# Editing a minibinder against a DUF3284 protein

The target is a DUF3284 domain-containing protein from Erysipelotrichales.

Target sequence: MGKQLSFKHEFQYPVEDVYNVVKEQQLSFFQQYDHSIKELSKGIEIKKQMYTKTSNKEIPVKMCISELIDNQRMEVVTKYHEGDIVTTYLFENINGKTRMTYIEENHFNKAMNEMNFYFVSFLYKWMYNRNIKKRMRYIESLLGEVN

Starting binder sequence: DDDEDEILLQKSLEQIHEDAKQFDQPAKNRIEQFFIKVKEEFPEVSELMENLLEVVKTAKSADELLSGIGSATKKYVEENN

Here is the predicted structure of the unmutated complex.
Amino acid sequence: MGKQLSFKHEFQYPVEDVYNVVKEQQLSFFQQYDHSIKELSKGIEIKKQMYTKTSNKEIPVKMCISELIDNQRMEVVTKYHEGDIVTTYLFENINGKTRMTYIEENHFNKAMNEMNFYFVSFLYKWMYNRNIKKRMRYIESLLGEVN
Amino acid sequence: DDDEDEILLQKSLEQIHEDAKQFDQPAKNRIEQFFIKVKEEFPEVSELMENLLEVVKTAKSADELLSGIGSATKKYVEENN
Repeated sequence: MGKQLSFKHEFQYPVEDVYNVVKEQQLSFFQQYDHSIKELSKGIEIKKQMYTKTSNKEIPVKMCISELIDNQRMEVVTKYHEGDIVTTYLFENINGKTRMTYIEENHFNKAMNEMNFYFVSFLYKWMYNRNIKKRMRYIESLLGEVN
Repeated sequence: DDDEDEILLQKSLEQIHEDAKQFDQPAKNRIEQFFIKVKEEFPEVSELMENLLEVVKTAKSADELLSGIGSATKKYVEENN
């Protein structure tokens, strides 16, 4: 059973602007691995290699757009041998502005479930919170540039 | 790369778990090196890493090490909430 973490951010921009910035960021990332991709749609997939310092190995990772509904939802599934991560962006129009909900669900293997609950939960939540704050600041900066 | 950080964290935690079970001096050294690196790179969790380093130094068995890591983390979370 996966653990779900959720974060909400209020952008002072229309939902279309926020959605388009987030989608273009995701597209640009996918294009680094497959230059033939011109736009995102449900089912678009890339393969990449992650490098680990601890094992000096490359880990094959596959990322797929599992859902894309304009101005409402983008869902990305990241799969590797020992688990997957489902990332969901939800966009809501709130009086002409945007509430974005960023949801992450992590389906790690059973070995992680055997480690001490407090240690694993703390480090994972800490990493998630740190990364989400950086991501929100970056999206805000992109919105400032286009508006 | 957002998901990459989390996958890398998972791999590091799996390695720490296996090293804790192995509990010989090289495995303990690898655990300490990980805690030291996190301590140096991320000041906001340095107090926890210092506590975890002490657990590694004083644990007398794999079970004591794993339990100690959990207990120190639980105490830290409770004191900083």

All structures and outcomes here are model predictions, untested by experiment.

## Step 1

Is the starting binder a weaker or stronger partner with Ile7 to Val, Glu14 to Leu, Phe42 to Leu and Ile69 to Met?

Prediction: Weaker, it appears. Originally, Ile7 rests against target Met50, Val61, Tyr80 and Ile85, and Glu14 hydrogen-bonds to target Asn109. Phe42 meets target Trp126 and Arg130, and Ile69 meets target Phe119. The variant cannot be placed reliably, so contacts cannot explain the loss. The starting design remains the current lead.

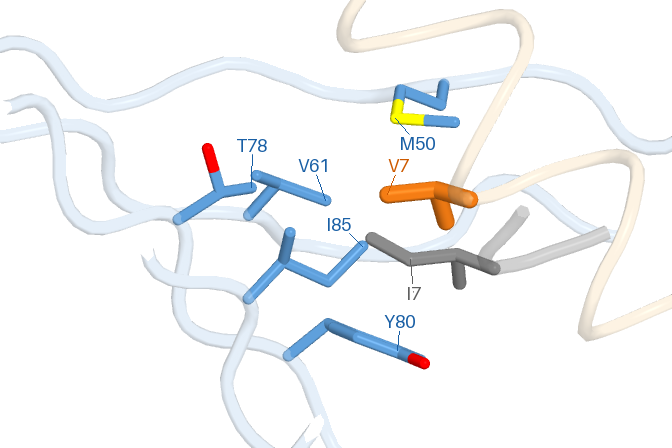
Ile7 to Val, with the old side chain gray, the new one orange and target residues, including Met50 and Tyr80, blue. These views use one predicted model apiece and draw its polar contacts as dashes; the text follows the consensus of the predictions, so the two can differ.

## Step 2

Imagine the current lead with Asp2 to Glu, Leu13 to Tyr and Lys37 to Arg. How would its affinity compare?

Prediction: Lower, so the edits are dropped. Asp2 forms a salt bridge with target Arg135, Lys37 lies near target Lys53, and Leu13 nestles among target Met112, Met115, Phe119 and Val120. Tyrosine's hydroxyl might suit that oily patch poorly, but the variant has no dependable pose to check.

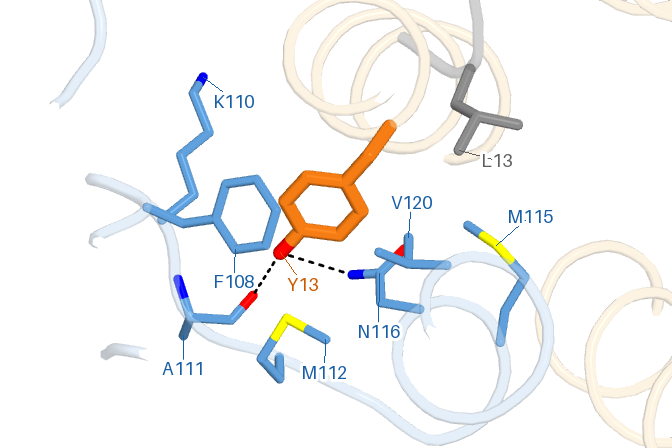
Leu13 to Tyr beside target Met112, Met115 and Val120.

## Step 3

What is the expected effect of Glu4 to Asp, Ile7 to Glu and Leu52 to Val?

Prediction: Diminished binding, and the lead stands. Glu4 pairs with target Lys48, and Leu52 touches target Phe119. Putting a charge into Ile7's largely hydrophobic site is a plausible cost, although the variant's position on the target is uncertain.

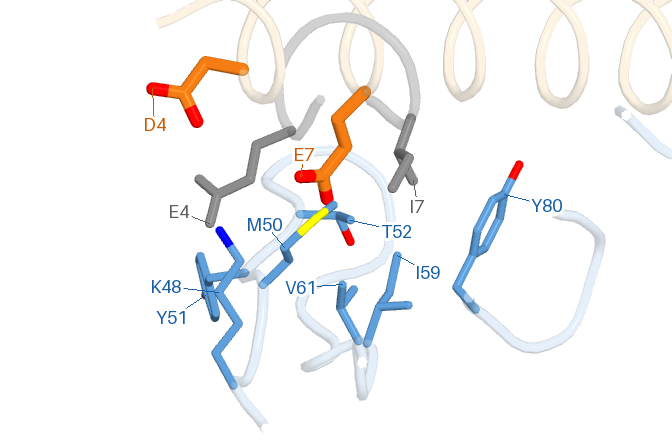
Ile7 to Glu and Glu4 to Asp, overlaid on the earlier pose, near target Lys48, Met50 and Tyr80.

## Step 4

Does the Gln10 to Met variant retain, exceed or fall short of the current lead's binding?

Prediction: It exceeds it and becomes the lead. In the binder's first helix, Gln10 hydrogen-bonds to target Tyr80 and touches target Phe108 and Met112. Methionine gives up that bond and lies against target Tyr80, Phe108 and Tyr124. This single edit earns the gain, even though binder Lys11 loses its salt bridge to target Glu82. A flexible nonpolar chain probably suits these aromatic rings better than an amide does.

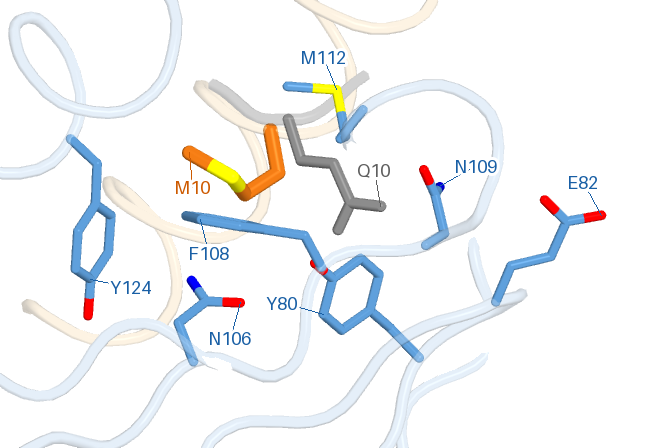
Gln10 to Met among target Tyr80, Phe108 and Tyr124.

## Step 5

Do Asp3 to Ile, Glu6 to Arg and Leu66 to Lys make a weaker or stronger partner?

Prediction: Much stronger, and all three are carried forward. Asp3 and Glu6 both place negative charge near target Glu104. Ile3 instead packs against target Thr78 and Ile85, while Arg6 forms a salt bridge with target Glu104 and runs along target Tyr124, Met127 and Tyr128. In the fourth helix, Lys66 bonds to the backbone of target Asn116, where leucine had no lasting contact. Turning repulsion into attraction likely helps, though no edit is isolated.

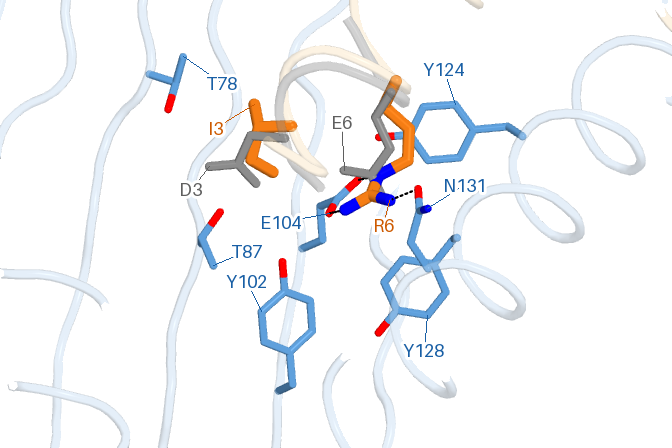
Glu6 to Arg and Asp3 to Ile near target Thr78, Glu104 and Tyr124.

## Step 6

Suppose the current lead takes Phe35 to Leu, Glu44 to Gln, Val45 to Leu and Ile69 to Phe. How would its affinity compare?

Prediction: Roughly unchanged, so the lead stays. Leu35 still meets target Phe119, and Leu45 still meets target Phe122 and Trp126. Gln44 loses the salt bridge to target Arg130, while Phe69 adds contact with target Phe117. Gains and losses may cancel, or each may matter little.

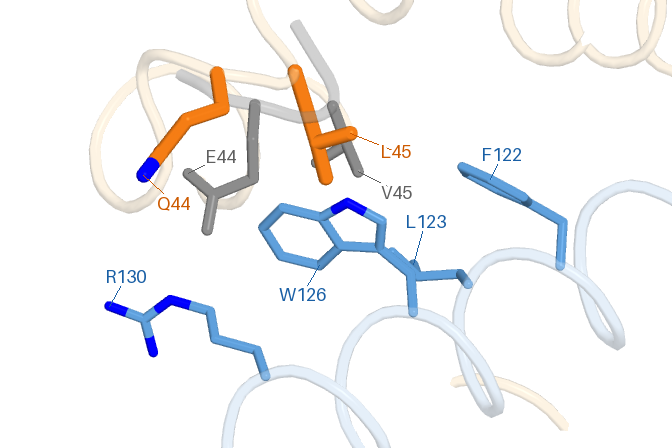
Val45 to Leu and Glu44 to Gln beside target Phe122, Trp126 and Arg130.

## Step 7

How are Asp1 to Asn, Arg6 to Glu, Met10 to Glu and Lys66 to Leu expected to affect binding?

Prediction: They diminish it and are discarded. Asn1 loses a salt bridge to target Lys48, and Leu66 loses the bond to target Asn116. Glu6 again faces target Glu104 with like charge. Glu10 hydrogen-bonds to target Tyr80 but brings charge into the aromatic pocket. Either new glutamate could plausibly be costly.

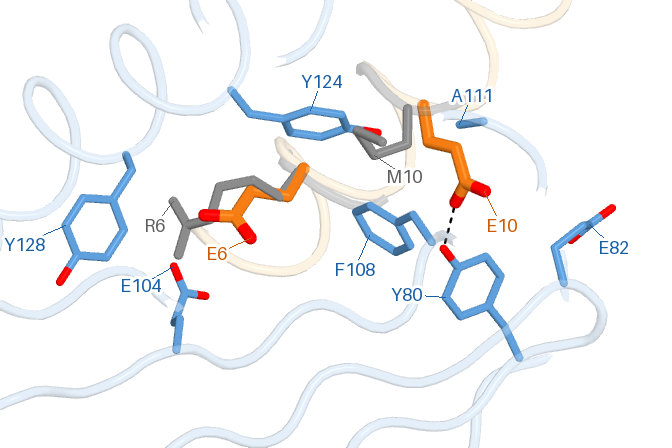
Met10 to Glu and Arg6 to Glu near target Tyr80, Glu104 and Phe108.

## Step 8

With Ile3 to Tyr, Leu52 to Glu and Gly70 to Ala, does binding match, exceed or fall short of the current lead's?

Prediction: It falls short, leaving the lead in place. Tyr3 hydrogen-bonds to target Thr78 and trades target Ile85 for Met63, while binder Arg6 loses packing against target Glu104. Ala70, like glycine, only grazes the target. In the third helix, Glu52 sets a charge against target Phe119, probably a poorer match than leucine.

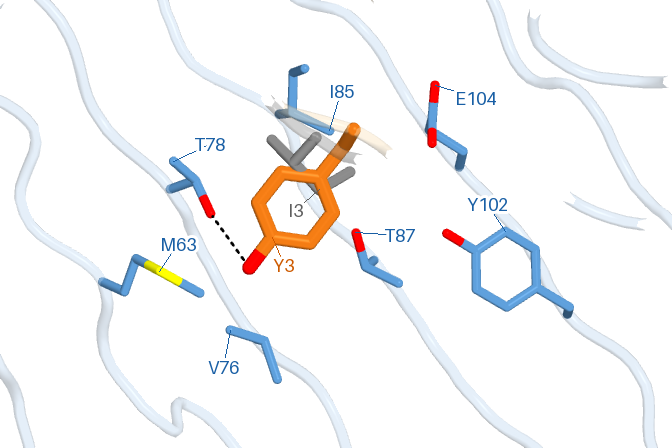
Ile3 to Tyr beside target Met63, Thr78 and Ile85.

## Step 9

Is a variant with Glu4 to Tyr, Arg6 to Leu, Ile7 to Val and Leu48 to Met a weaker or stronger partner?

Prediction: Much weaker, so it is set aside. Tyr4 spreads over target Phe29, Met50, Val61 and Met63 but forfeits the salt bridge to target Lys48. Leu6 keeps some packing but cannot pair with target Glu104. Val7 no longer reaches target Ile85, and Met48 stays on target Phe122. The lost charge pairs seem the likeliest cause.

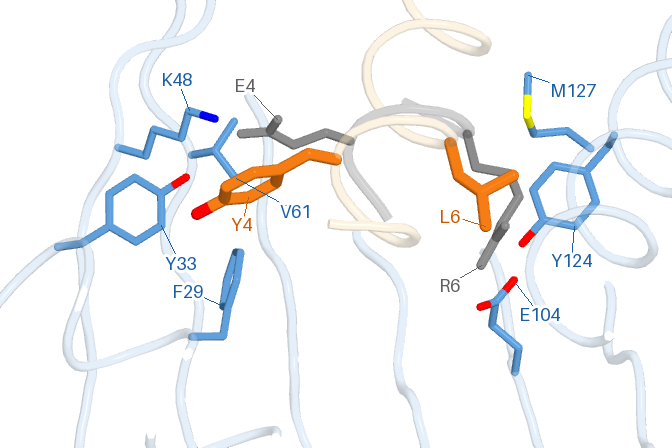
Arg6 to Leu and Glu4 to Tyr near target Lys48, Glu104 and Tyr124.

## Step 10

Picture the current lead with Glu4 to Asp, Ile7 to Val, Lys11 to Ile and Glu14 to Lys. How would its affinity compare?

Prediction: Higher, and this becomes the lead. Lys14 forms a salt bridge with target Glu82, where Glu14 presented like charge. Ile11 gives up lysine's bridge to that same residue and packs against target Tyr80 as well as Ile59. Asp4 keeps the pairing with target Lys48, and Val7 holds target Met50 and Tyr80 but loses Ile85.

Better charge matching may explain the gain. Asp4 and Val7 both appeared in losing variants earlier, which shows why a group's result cannot be assigned to each member.

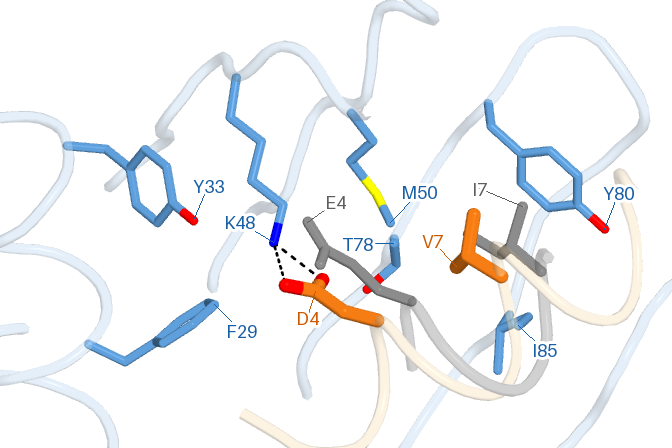
Ile7 to Val and Glu4 to Asp beside target Lys48, Met50 and Tyr80.

## Step 11

What effect on binding is expected from Gln22 to Ala?

Prediction: Essentially none, and the lead keeps Gln22. Neither side chain makes lasting contact with the target from this far along the first helix, which probably explains the indifference.

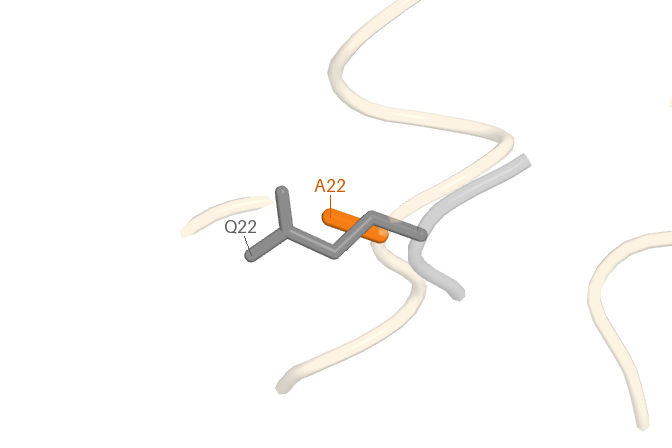
Gln22 to Ala, with no target residue near enough to draw.

## Step 12

Does the Gly70 to Ser variant retain, exceed or fall short of the current lead's binding?

Prediction: It retains it, and the lead is unchanged. Both residues merely brush target Asn116 and Tyr118. Binder Lys66 loses its hydrogen bond, which in this lead goes to the backbone of target Glu114, suggesting that the bond contributes little.

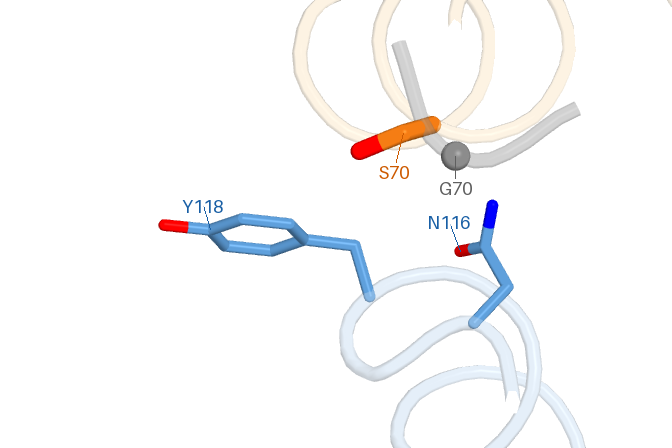
Gly70 to Ser beside target Asn116 and Tyr118.

## Step 13

Do Met10 to Glu, Lys66 to Leu, Thr73 to Val and Lys74 to Leu give a weaker or stronger partner?

Prediction: Far weaker, and none is kept. Val73 and Leu74 preserve their aromatic contacts, and Leu66 loses the seemingly dispensable backbone bond. Suspicion therefore falls on Glu10, which replaces a methionine surrounded by target Tyr80, Phe108, Met112, Val120 and Tyr124. Its hydrogen bonds to target Tyr80 and Asn106 probably fail to repay the cost of taking a carboxylate out of water.

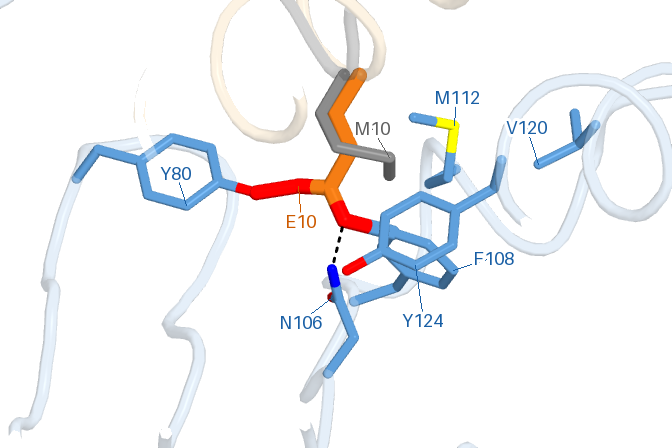
Met10 to Glu among target Tyr80, Asn106, Phe108 and Tyr124.

## Step 14

Imagine adding Asp1 to Pro, Leu13 to Phe, Gly70 to Asn and Thr73 to Gln to the current lead. How would affinity compare?

Prediction: Much lower, so the lead holds. Pro1 loses aspartate's hydrogen bond to target Gln26 and salt bridge to target Arg135. Phe13 adds contacts with target Phe117 and Leu123, while Asn70 hardly engages. Gln73 bonds to the target backbone but gives up threonine's packing against target Tyr118 and Phe122. Binder Asp5 and Arg6 also lose hydrogen bonds, so the bulkier residues may shift the whole fit.

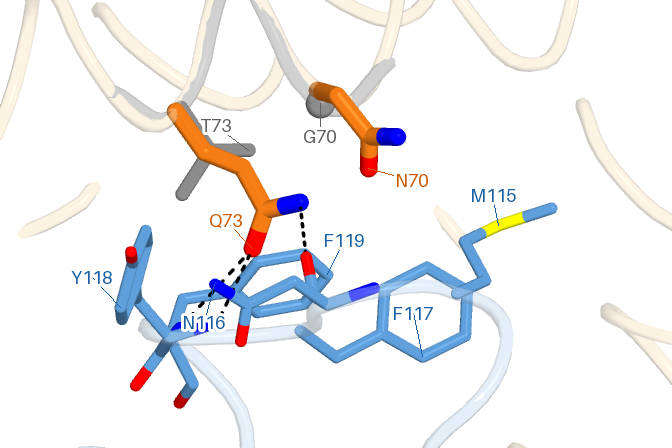
Thr73 to Gln and Gly70 to Asn, with the old binder overlaid on the new pose, near target Asn116, Tyr118 and Phe119.

## Step 15

What should Val7 to Glu, Lys14 to Glu and Thr73 to Val do to binding?

Prediction: Diminish it greatly, so they are dropped. Glu7 gains a salt bridge to target Lys48 and a hydrogen bond to target Thr78 but leaves target Tyr80. Glu14 trades the bridge to target Glu82 for hydrogen bonds to target His81 and Asn109. Val73 keeps threonine's contacts. The acids are the likely problem, one in a hydrophobic site and the other near a target acid.

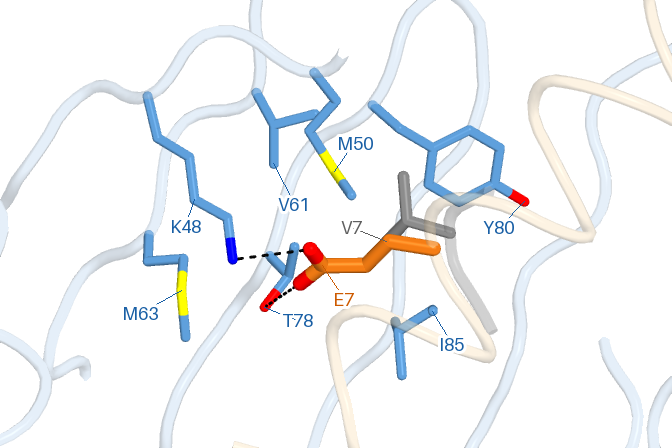
Val7 to Glu near target Lys48, Met50, Thr78 and Tyr80.

## Step 16

With Val7 to Ile, Ile11 to Lys and His17 to Phe, does binding match, exceed or fall short of the current lead's?

Prediction: It falls short, and the edits are not kept. Ile7 adds contact with target Val61, and Phe17 touches target Glu114 as well as Met115. Lys11 regains its bridge to target Glu82 but loses target Tyr80, perhaps a poor trade when binder Lys14 already supplies positive charge. Binder Asp2 also loses its bridge to target Arg135, so the cause remains unsettled.

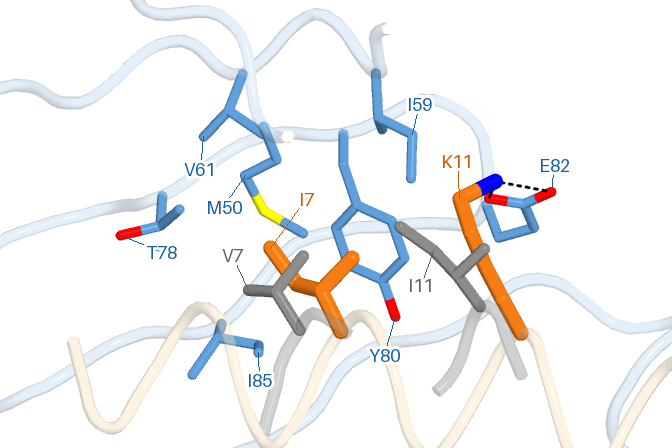
Val7 to Ile and Ile11 to Lys beside target Ile59, Val61, Tyr80 and Glu82.

## What the predictions favor

The best design is the lead from step 10, predicted to bind far better than the start. It carries Asp3 to Ile, Glu4 to Asp, Glu6 to Arg, Ile7 to Val, Gln10 to Met, Lys11 to Ile, Glu14 to Lys and Leu66 to Lys.

Final binder sequence: DDIDDRVLLMISLKQIHEDAKQFDQPAKNRIEQFFIKVKEEFPEVSELMENLLEVVKTAKSADELKSGIGSATKKYVEENN

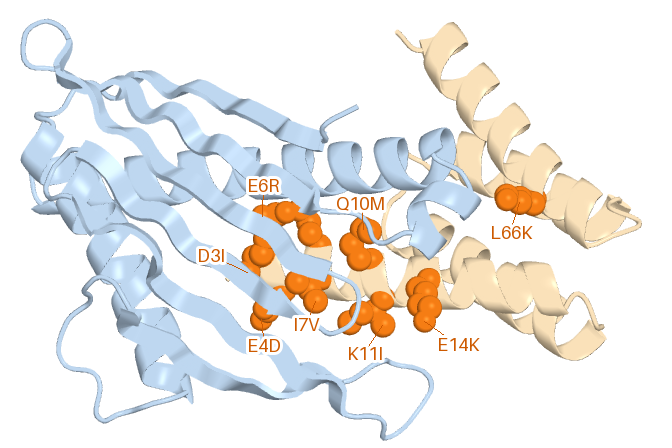
The final complex, with the target pale blue, the binder pale orange and side chains that differ from the start as orange spheres.

The predictions favor a first helix with nonpolar side chains at binder positions 3, 7, 10, 11 and 13, covering the target surface around Met50, Tyr80, Ile85, Phe108 and Val120. Methionine at position 10 has the only isolated gain, and the other preferences are inferred from contacts and grouped edits.

Around this strip they favor complementary charges: arginine at 6 for target Glu104, lysine at 14 for target Glu82, an acid at 4 for target Lys48, and acids at 1 and 2 for target Arg135. Binder positions 35, 42, 45, 48, 52, 69 and 73 cover target Phe119, Phe122 and Trp126 with mostly hydrophobic side chains, and some nonpolar swaps there appear tolerated. The single edits at 22 and 70 offer no predicted gain.

The predictions disfavor glutamate at 7, 10 or 52, acids facing target Glu104 or Glu82, and giving up the salt bridges at 1, 4 or 6 for extra packing. New hydrogen bonds do not appear to make up for charge placed in a hydrophobic site.